Side-chain changes in a minibinder against a septum formation-related domain

The target is a septum formation-related domain-containing protein from Jiangellaceae.

Target sequence: MARTFRAAAAASAVAAAVLLGGCSGDDGEPRRDASGNVTETADAADVFDVRVGDCLGDFGDSEQVEDVAVVPCDGEHAQEVYATGQVPDGELPGDDDLRAQAVELCTTEFQTYVGLAYEESALDFTWLQPTAQSWDQGDRELVCLVYDPAGPVTGSLQGANR

Starting binder: NLSEKEKFFLRLKELFIALKIGIVARILKELKKNPDDEELKKYLEKAENIEELTDEEMKEFIRWYFKKFPDGNFRTFEEKEQYLKNQ

Predicted structure:
């Protein structure tokens, strides 16, 4: 399954090396502790299974994403899931309608996670949205991703206030 | 019969109106860095009233926005390049 990546911000210039370890998970489900936090790297997690608080490896400039590296947040990561929203069930909306819904969600929910409003923060966001293929498989989700334009970070951006 | 250029403009107009919240926030973010920038203040006022812009004002706003944010915010790179080429 692939979700469409839309560039909502300045291009990420960092090509993050994909970690070679952690191939023991099957079917793309990351291993999580009781609080839901990812405990070990899953190099090719199903992008459909990400959750708020998950820390991700870099997509690069790929416009379609099927698999992502999901890593413990105390490790180096490129992006972090900070909000999700549901697109109403029914016929797949046009790309512009999905984009408008994502921008509204990701702009307004930014402060809840980061601590500062988007316009006051040095951080930026992008998002994942359904494709026709993922929609047919039940995907209704907009996924907001926060990142630091200066490069990958270590530690969660939740409450970063910057 | 509308030209392909005019159809593309009308699509971008509807999109920019729908993206108002994000566009205003993006301009405010830049204005925080340069609080006395009169160009940013001018375009912030336009963005805050984006539904009320005439088509001529909207075309000028879109051109300014794509030039001001060349790495694209809320846009694919291809859409930005297509619009600027057609101006």
């Amino acid at each position: 399954m692939a979700r469409t990546f839309r560039a909502a911000a300045a291009a990420s210039a960092v090509a993050a090396a994909v970690l070679l370890g952690g191939c023991s998970g099957d079917d793309g489900e990351p291993r999580r502790d009781a609080s839901g936090n990812v405990t070990e790297t899953a190099d090719a997690a199903d992008v459909f299974d990400v959750r708020v608080g998950d820390c991700l490896g870099d997509f690069g400039d790929s416009e379609q994403v099927e698999d992502v590296a999901v890593v413990p947040c105390d490790g180096e990561h490129a992006q972090e899931v900070y909000a999700t929203g549901q697109v109403p069930d029914g016929e797949l909306p046009g790309d512009d309608d999905l984009r408008a819904q994502a921008v509204e969600l990701c702009t307004t929910e930014f402060q809840t996670y980061v601590g500062l409003a988007y316009e006051e923060s040095a951080l930026d966001f992008t998002w994942l949205q359904p494709t026709a293929q993922s929609w047919d498989q039940g995907d209704r989700e907009l996924v907001c991703l926060v990142y630091d334009p200066a490069g990958p970070v270590t530690g969660s951006l939740q409450g970063a206030n910057r | 019969n509308l030209s392909e250029k005019e159809k593309f403009f009308l699509r971008l107009k509807e999109l920019f109106i729908a993206l108002k919240i994000g566009i205003v926030a993006r301009i405010l973010k830049e204005l925080k860095k340069n609080p006395d920038d009169e160009e940013l203040k001018k375009y912030l006022e336009k963005a805050e009233n984006i539904e009320e812009l005439t088509d001529e004002e909207m075309k000028e706003f879109i051109r300014w926005y794509f030039k001001k944010f060349p790495d694209g915010n809320f846009r694919t790179f291809e859409e930005k390049e297509q619009y600027l080429k057609n101006q």

All structures and binding outcomes here come from computational prediction, and none is measured.

The first design makes the change A25->K in the binder's first helix, where alanine rests against target Y118. Computed binding goes down sharply, so the starting sequence remains the parent, the best design so far and the base for the next change. The variant cannot be placed reliably on the target. A long, charged lysine probably does not fit where a methyl group meets the aromatic side chain.

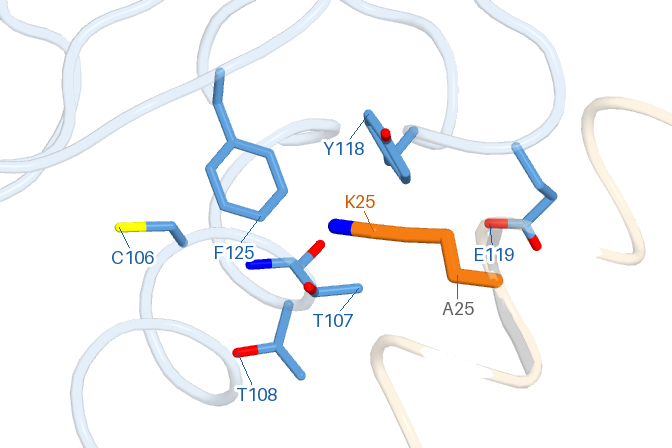
A25->K on the parent's pose, with the old side chain gray, the new one orange, and target residues, including T107, Y118 and E119, blue. These views use one predicted model apiece and draw its polar contacts as dashes; the description keeps to bonds found in a majority of the models.

One helical turn along, L28->K replaces a leucine lying against target E119. Computed binding goes up by a wide margin, and this design becomes the parent. The lysine lies against the same glutamate. No salt bridge is seen, but a positive side chain plausibly suits this acidic patch better than a purely hydrophobic one, while its methylene groups preserve the packing.

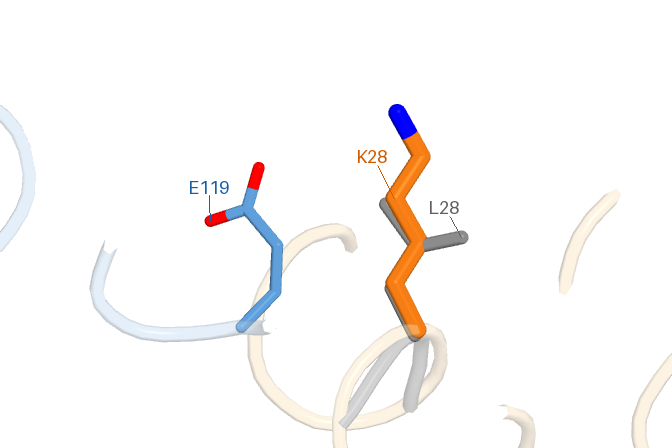
L28->K beside target E119.

With K28 in place, L15->D changes a first-helix leucine that contacts target D96 and R99. The result is a large drop in computed binding. The aspartate forms a salt bridge with R99, but it also brings its negative charge near D96, and the binder shifts. Repulsion and lost nonpolar contact likely outweigh the new ion pair.

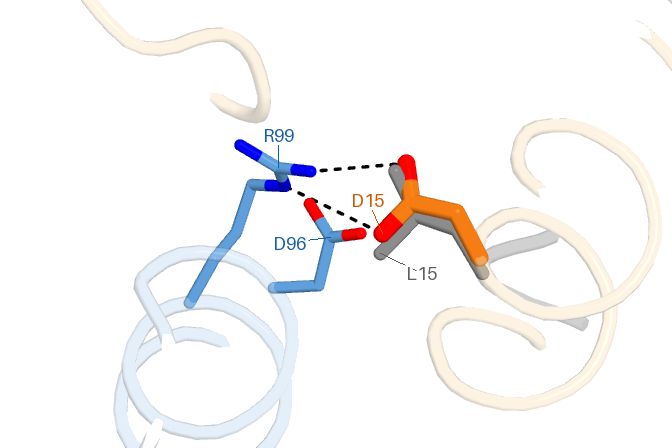
L15->D with target D96 and R99.

R11->K swaps one positive residue for another on the first helix, where the parent's arginine only grazes target D96. Computed binding is about unchanged, and the parent is kept. The lysine makes a salt bridge with D96, while binder L15 loses its contact with target R99. These differences may cancel, or both may matter little.

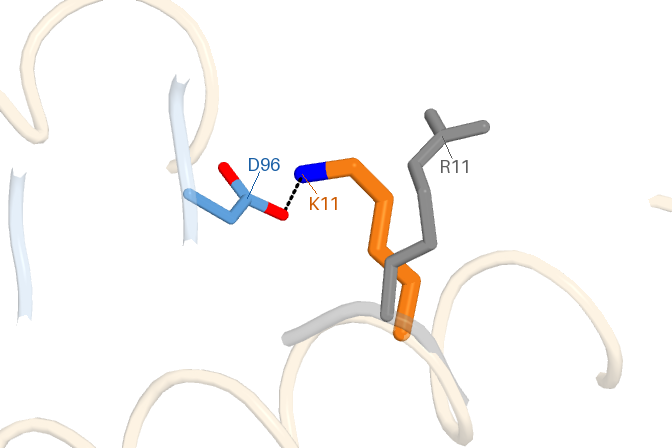
R11->K next to target D96.

L15->G removes the side chain that lies across target D96 and R99. Computed binding goes down steeply. Glycine holds no lasting contact, and the binder moves, leaving its R75 paired with target D96 but near the like charge of target R99. Lost packing is a likely cause, and glycine's flexibility may also weaken the helix.

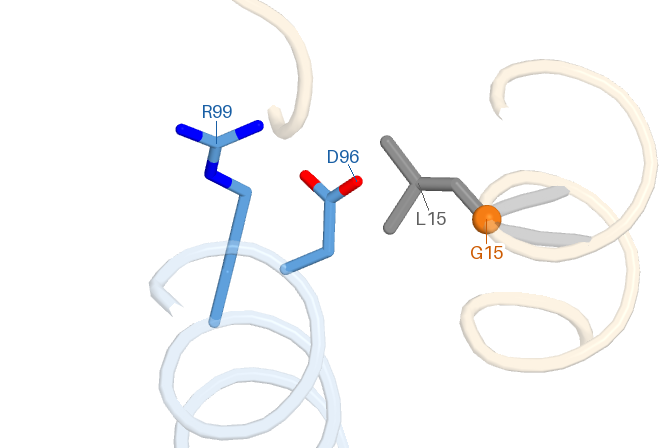
L15->G with target D96 and R99.

G22->V adds a branched side chain to the first helix, at a glycine that just brushes target V103 and T107. This sends computed binding far down. The valine contacts target T107 and Y118, but with the binder in a different pose. The helix probably needs to approach closely here, leaving no room for valine in the parent's arrangement.

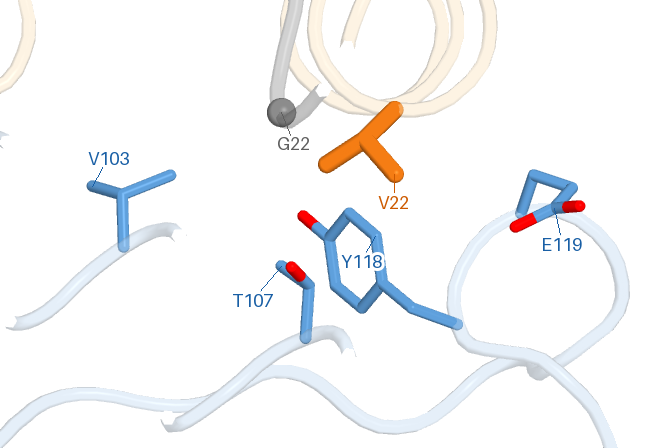
G22->V among target V103, T107, Y118 and E119.

A25->E puts an acidic residue in place of the alanine against target Y118. Computed binding falls far below the parent's, and no dependable pose emerges. Repulsion from target E119 could contribute, but since lysine also does badly here, the simpler inference is that this spot has no room for a long, charged side chain of either sign.

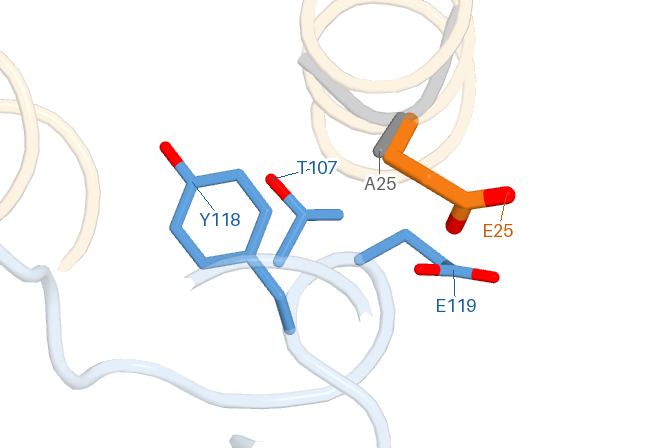
A25->E on the parent's pose, with target T107, Y118 and E119.

K85->N alters a lysine in the binder's fourth helix that has no consistent contact with the target. Computed binding stays about level, and the change is not carried forward. The asparagine makes no lasting contact either. Binder L15 and L19 both lose their packing against target R99, apparently at little cost.

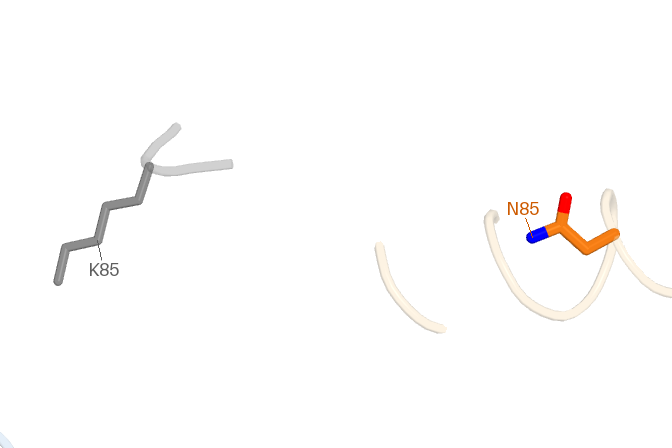
K85->N with the parent overlaid on the new pose and no target residue near enough to draw.

In a binder loop, F74->Q replaces a phenylalanine nestled against target V103 and F125. Computed binding goes down heavily, and the prediction cannot settle on a placement for the binder. Polar glutamine is presumably a poor substitute for an aromatic ring on this hydrophobic patch, which suggests that the ring anchors the loop.

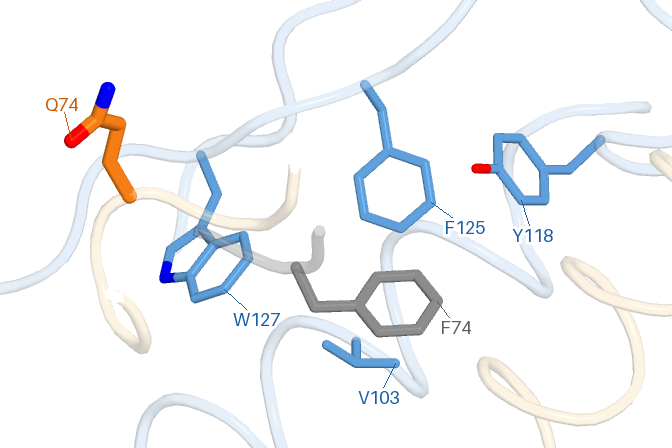
F74->Q on the parent's pose, with target V103, Y118, F125 and W127.

K85->L makes the fourth-helix lysine, which has no regular target partner, hydrophobic. There is a large fall in computed binding, with no trustworthy pose. The contacts do not explain it. Asparagine is tolerated here, so losing the charge alone is unlikely to be the cause.

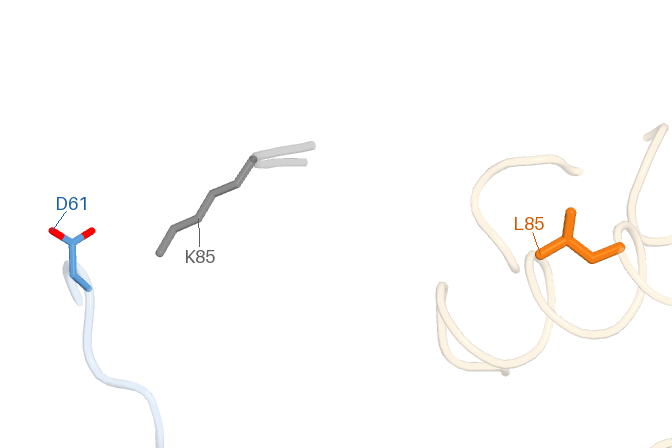
L85 replacing K85 on the parent's pose, with target D61.

L15->Y puts an aromatic ring where leucine meets target D96 and R99. Computed binding goes down a long way. The tyrosine still touches both, but the pose shifts: binder N73 gains a hydrogen bond to the backbone of target F125, while target R99 loses its packing with binder L19 and its salt bridge with binder E79. Together with the aspartate and glycine variants, this suggests that a medium-sized nonpolar side chain seats the helix best.

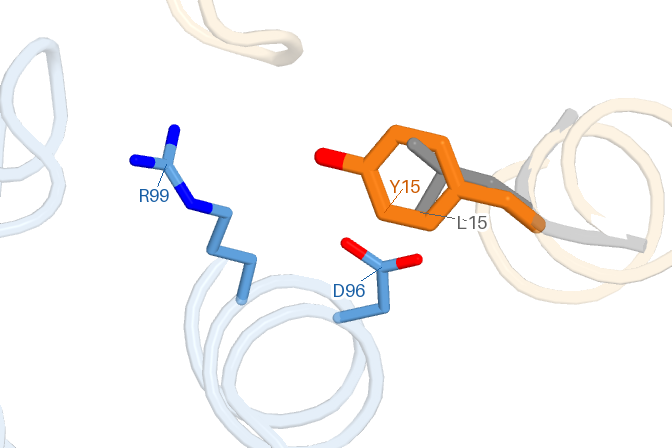
L15->Y with target D96 and R99.

R75->F changes a loop arginine that makes only glancing contact with target R99, T126 and W127. Computed binding goes up, and this design, carrying K28 and F75, is the new parent. The phenylalanine itself only skims R99, but the binder shifts and its R26 now rests on target Y118. The gain may come from that reseating, or from removing a positive charge near the target's arginine.

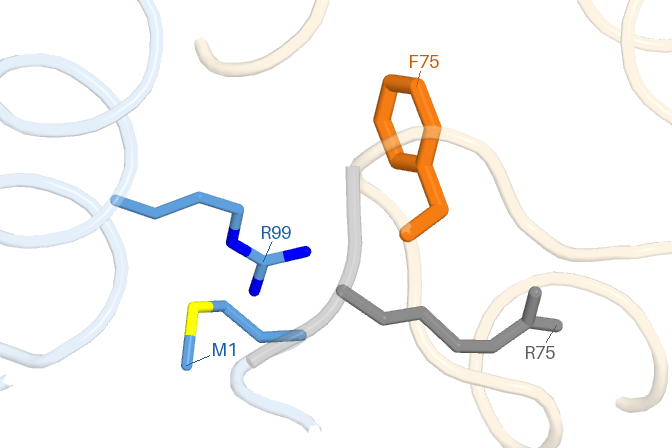
R75->F with the parent overlaid on the new pose, showing target M1 and R99.

Nearby in the loop, N73->V replaces an asparagine in light contact with target R3, Y118 and D124. Computed binding hardly moves, so the asparagine stays. Valine has no persistent partner on the target, which suggests that those light contacts contribute little.

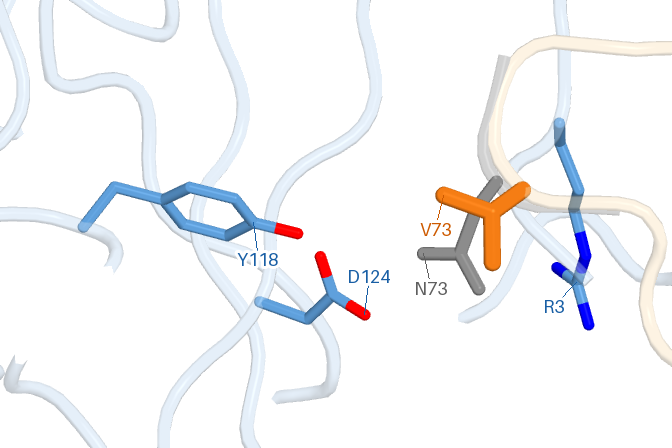
N73->V with target R3, Y118 and D124.

Back on the first helix, L19->M changes a leucine lying against target R99, A100 and V103. The parent and the variant come out about even in computed binding, and the parent stands. Methionine covers the same residues, and binder R11 gains packing against target D96. A flexible hydrophobic side chain of similar size seems able to do the same job.

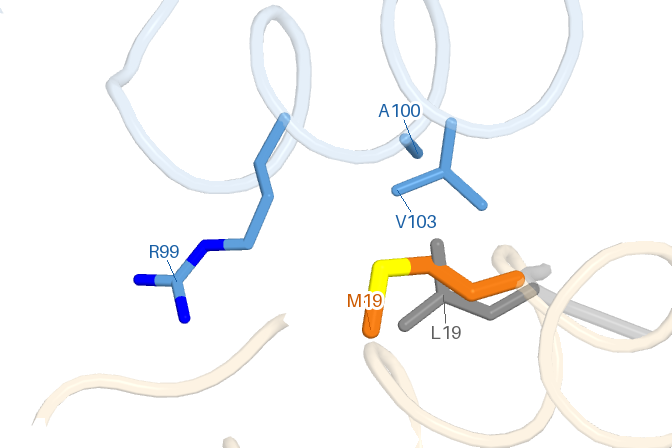
L19->M against target R99, A100 and V103.

K29->H replaces a first-helix lysine that hydrogen-bonds to the target backbone at Y118, S121 and L123 and leans on Y118 and E119. Computed binding is essentially the same, and lysine is retained. Histidine keeps the bonds to S121 and L123 and the packing on Y118, though the other contacts go and binder R26 also comes off target Y118. A donor that satisfies part of this backbone may be enough.

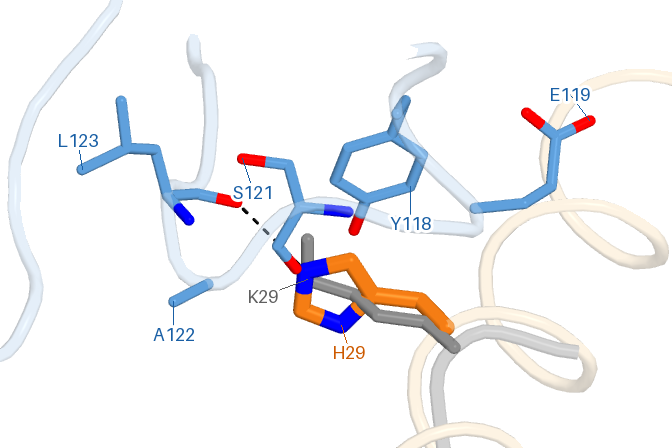
K29->H with target Y118, E119, S121, A122 and L123.

R11->L removes an arginine that, in the current parent, forms a salt bridge with target D96 while sitting near the positive target R99. Computed binding holds roughly steady, and the change is not kept. Leucine makes no sustained contact. Losing an attraction and a repulsion together may balance out, and the similar result with lysine suggests a permissive position.

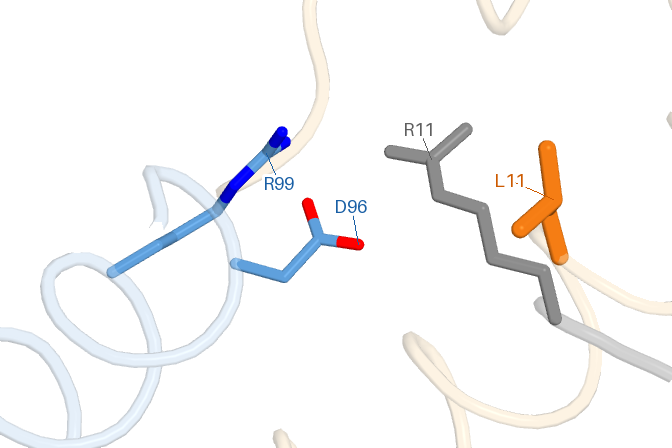
R11->L with target D96 and R99.

The best design overall combines L28->K and R75->F, and its computed binding is far above that of the start.

Its sequence: NLSEKEKFFLRLKELFIALKIGIVARIKKELKKNPDDEELKKYLEKAENIEELTDEEMKEFIRWYFKKFPDGNFFTFEEKEQYLKNQ

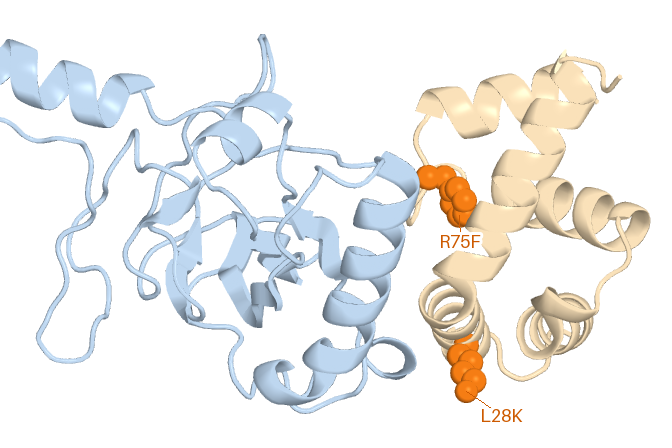
The whole final complex, with the target pale blue, the binder pale orange, and the changed side chains K28 and F75 as orange spheres.

For this target, the predictions favor a closely seated first helix backed by an aromatic loop anchor. On the binder helix, that means leucine at 15 against target D96 and R99, leucine or methionine at 19 against target R99, A100 and V103, and very small residues at 22 and 25. Further along, they favor lysine at binder 28 beside target E119, and a hydrogen-bond donor, lysine or histidine, at 29 for the target backbone around S121 and L123. In the loop, binder F74 sits among target V103, Y118, F125 and W127, and phenylalanine is preferred to arginine at 75. The best design also has salt bridges from binder K32 to target E120 and from binder E79 to target R99, though no change tests them directly.

The predictions disfavor added bulk at binder positions 22 and 25, an acidic, absent or bulky aromatic side chain at 15, polar glutamine at 74 and, for unclear reasons, leucine at 85. Binder positions 11 and 73 accept the changes tried with little effect on computed binding.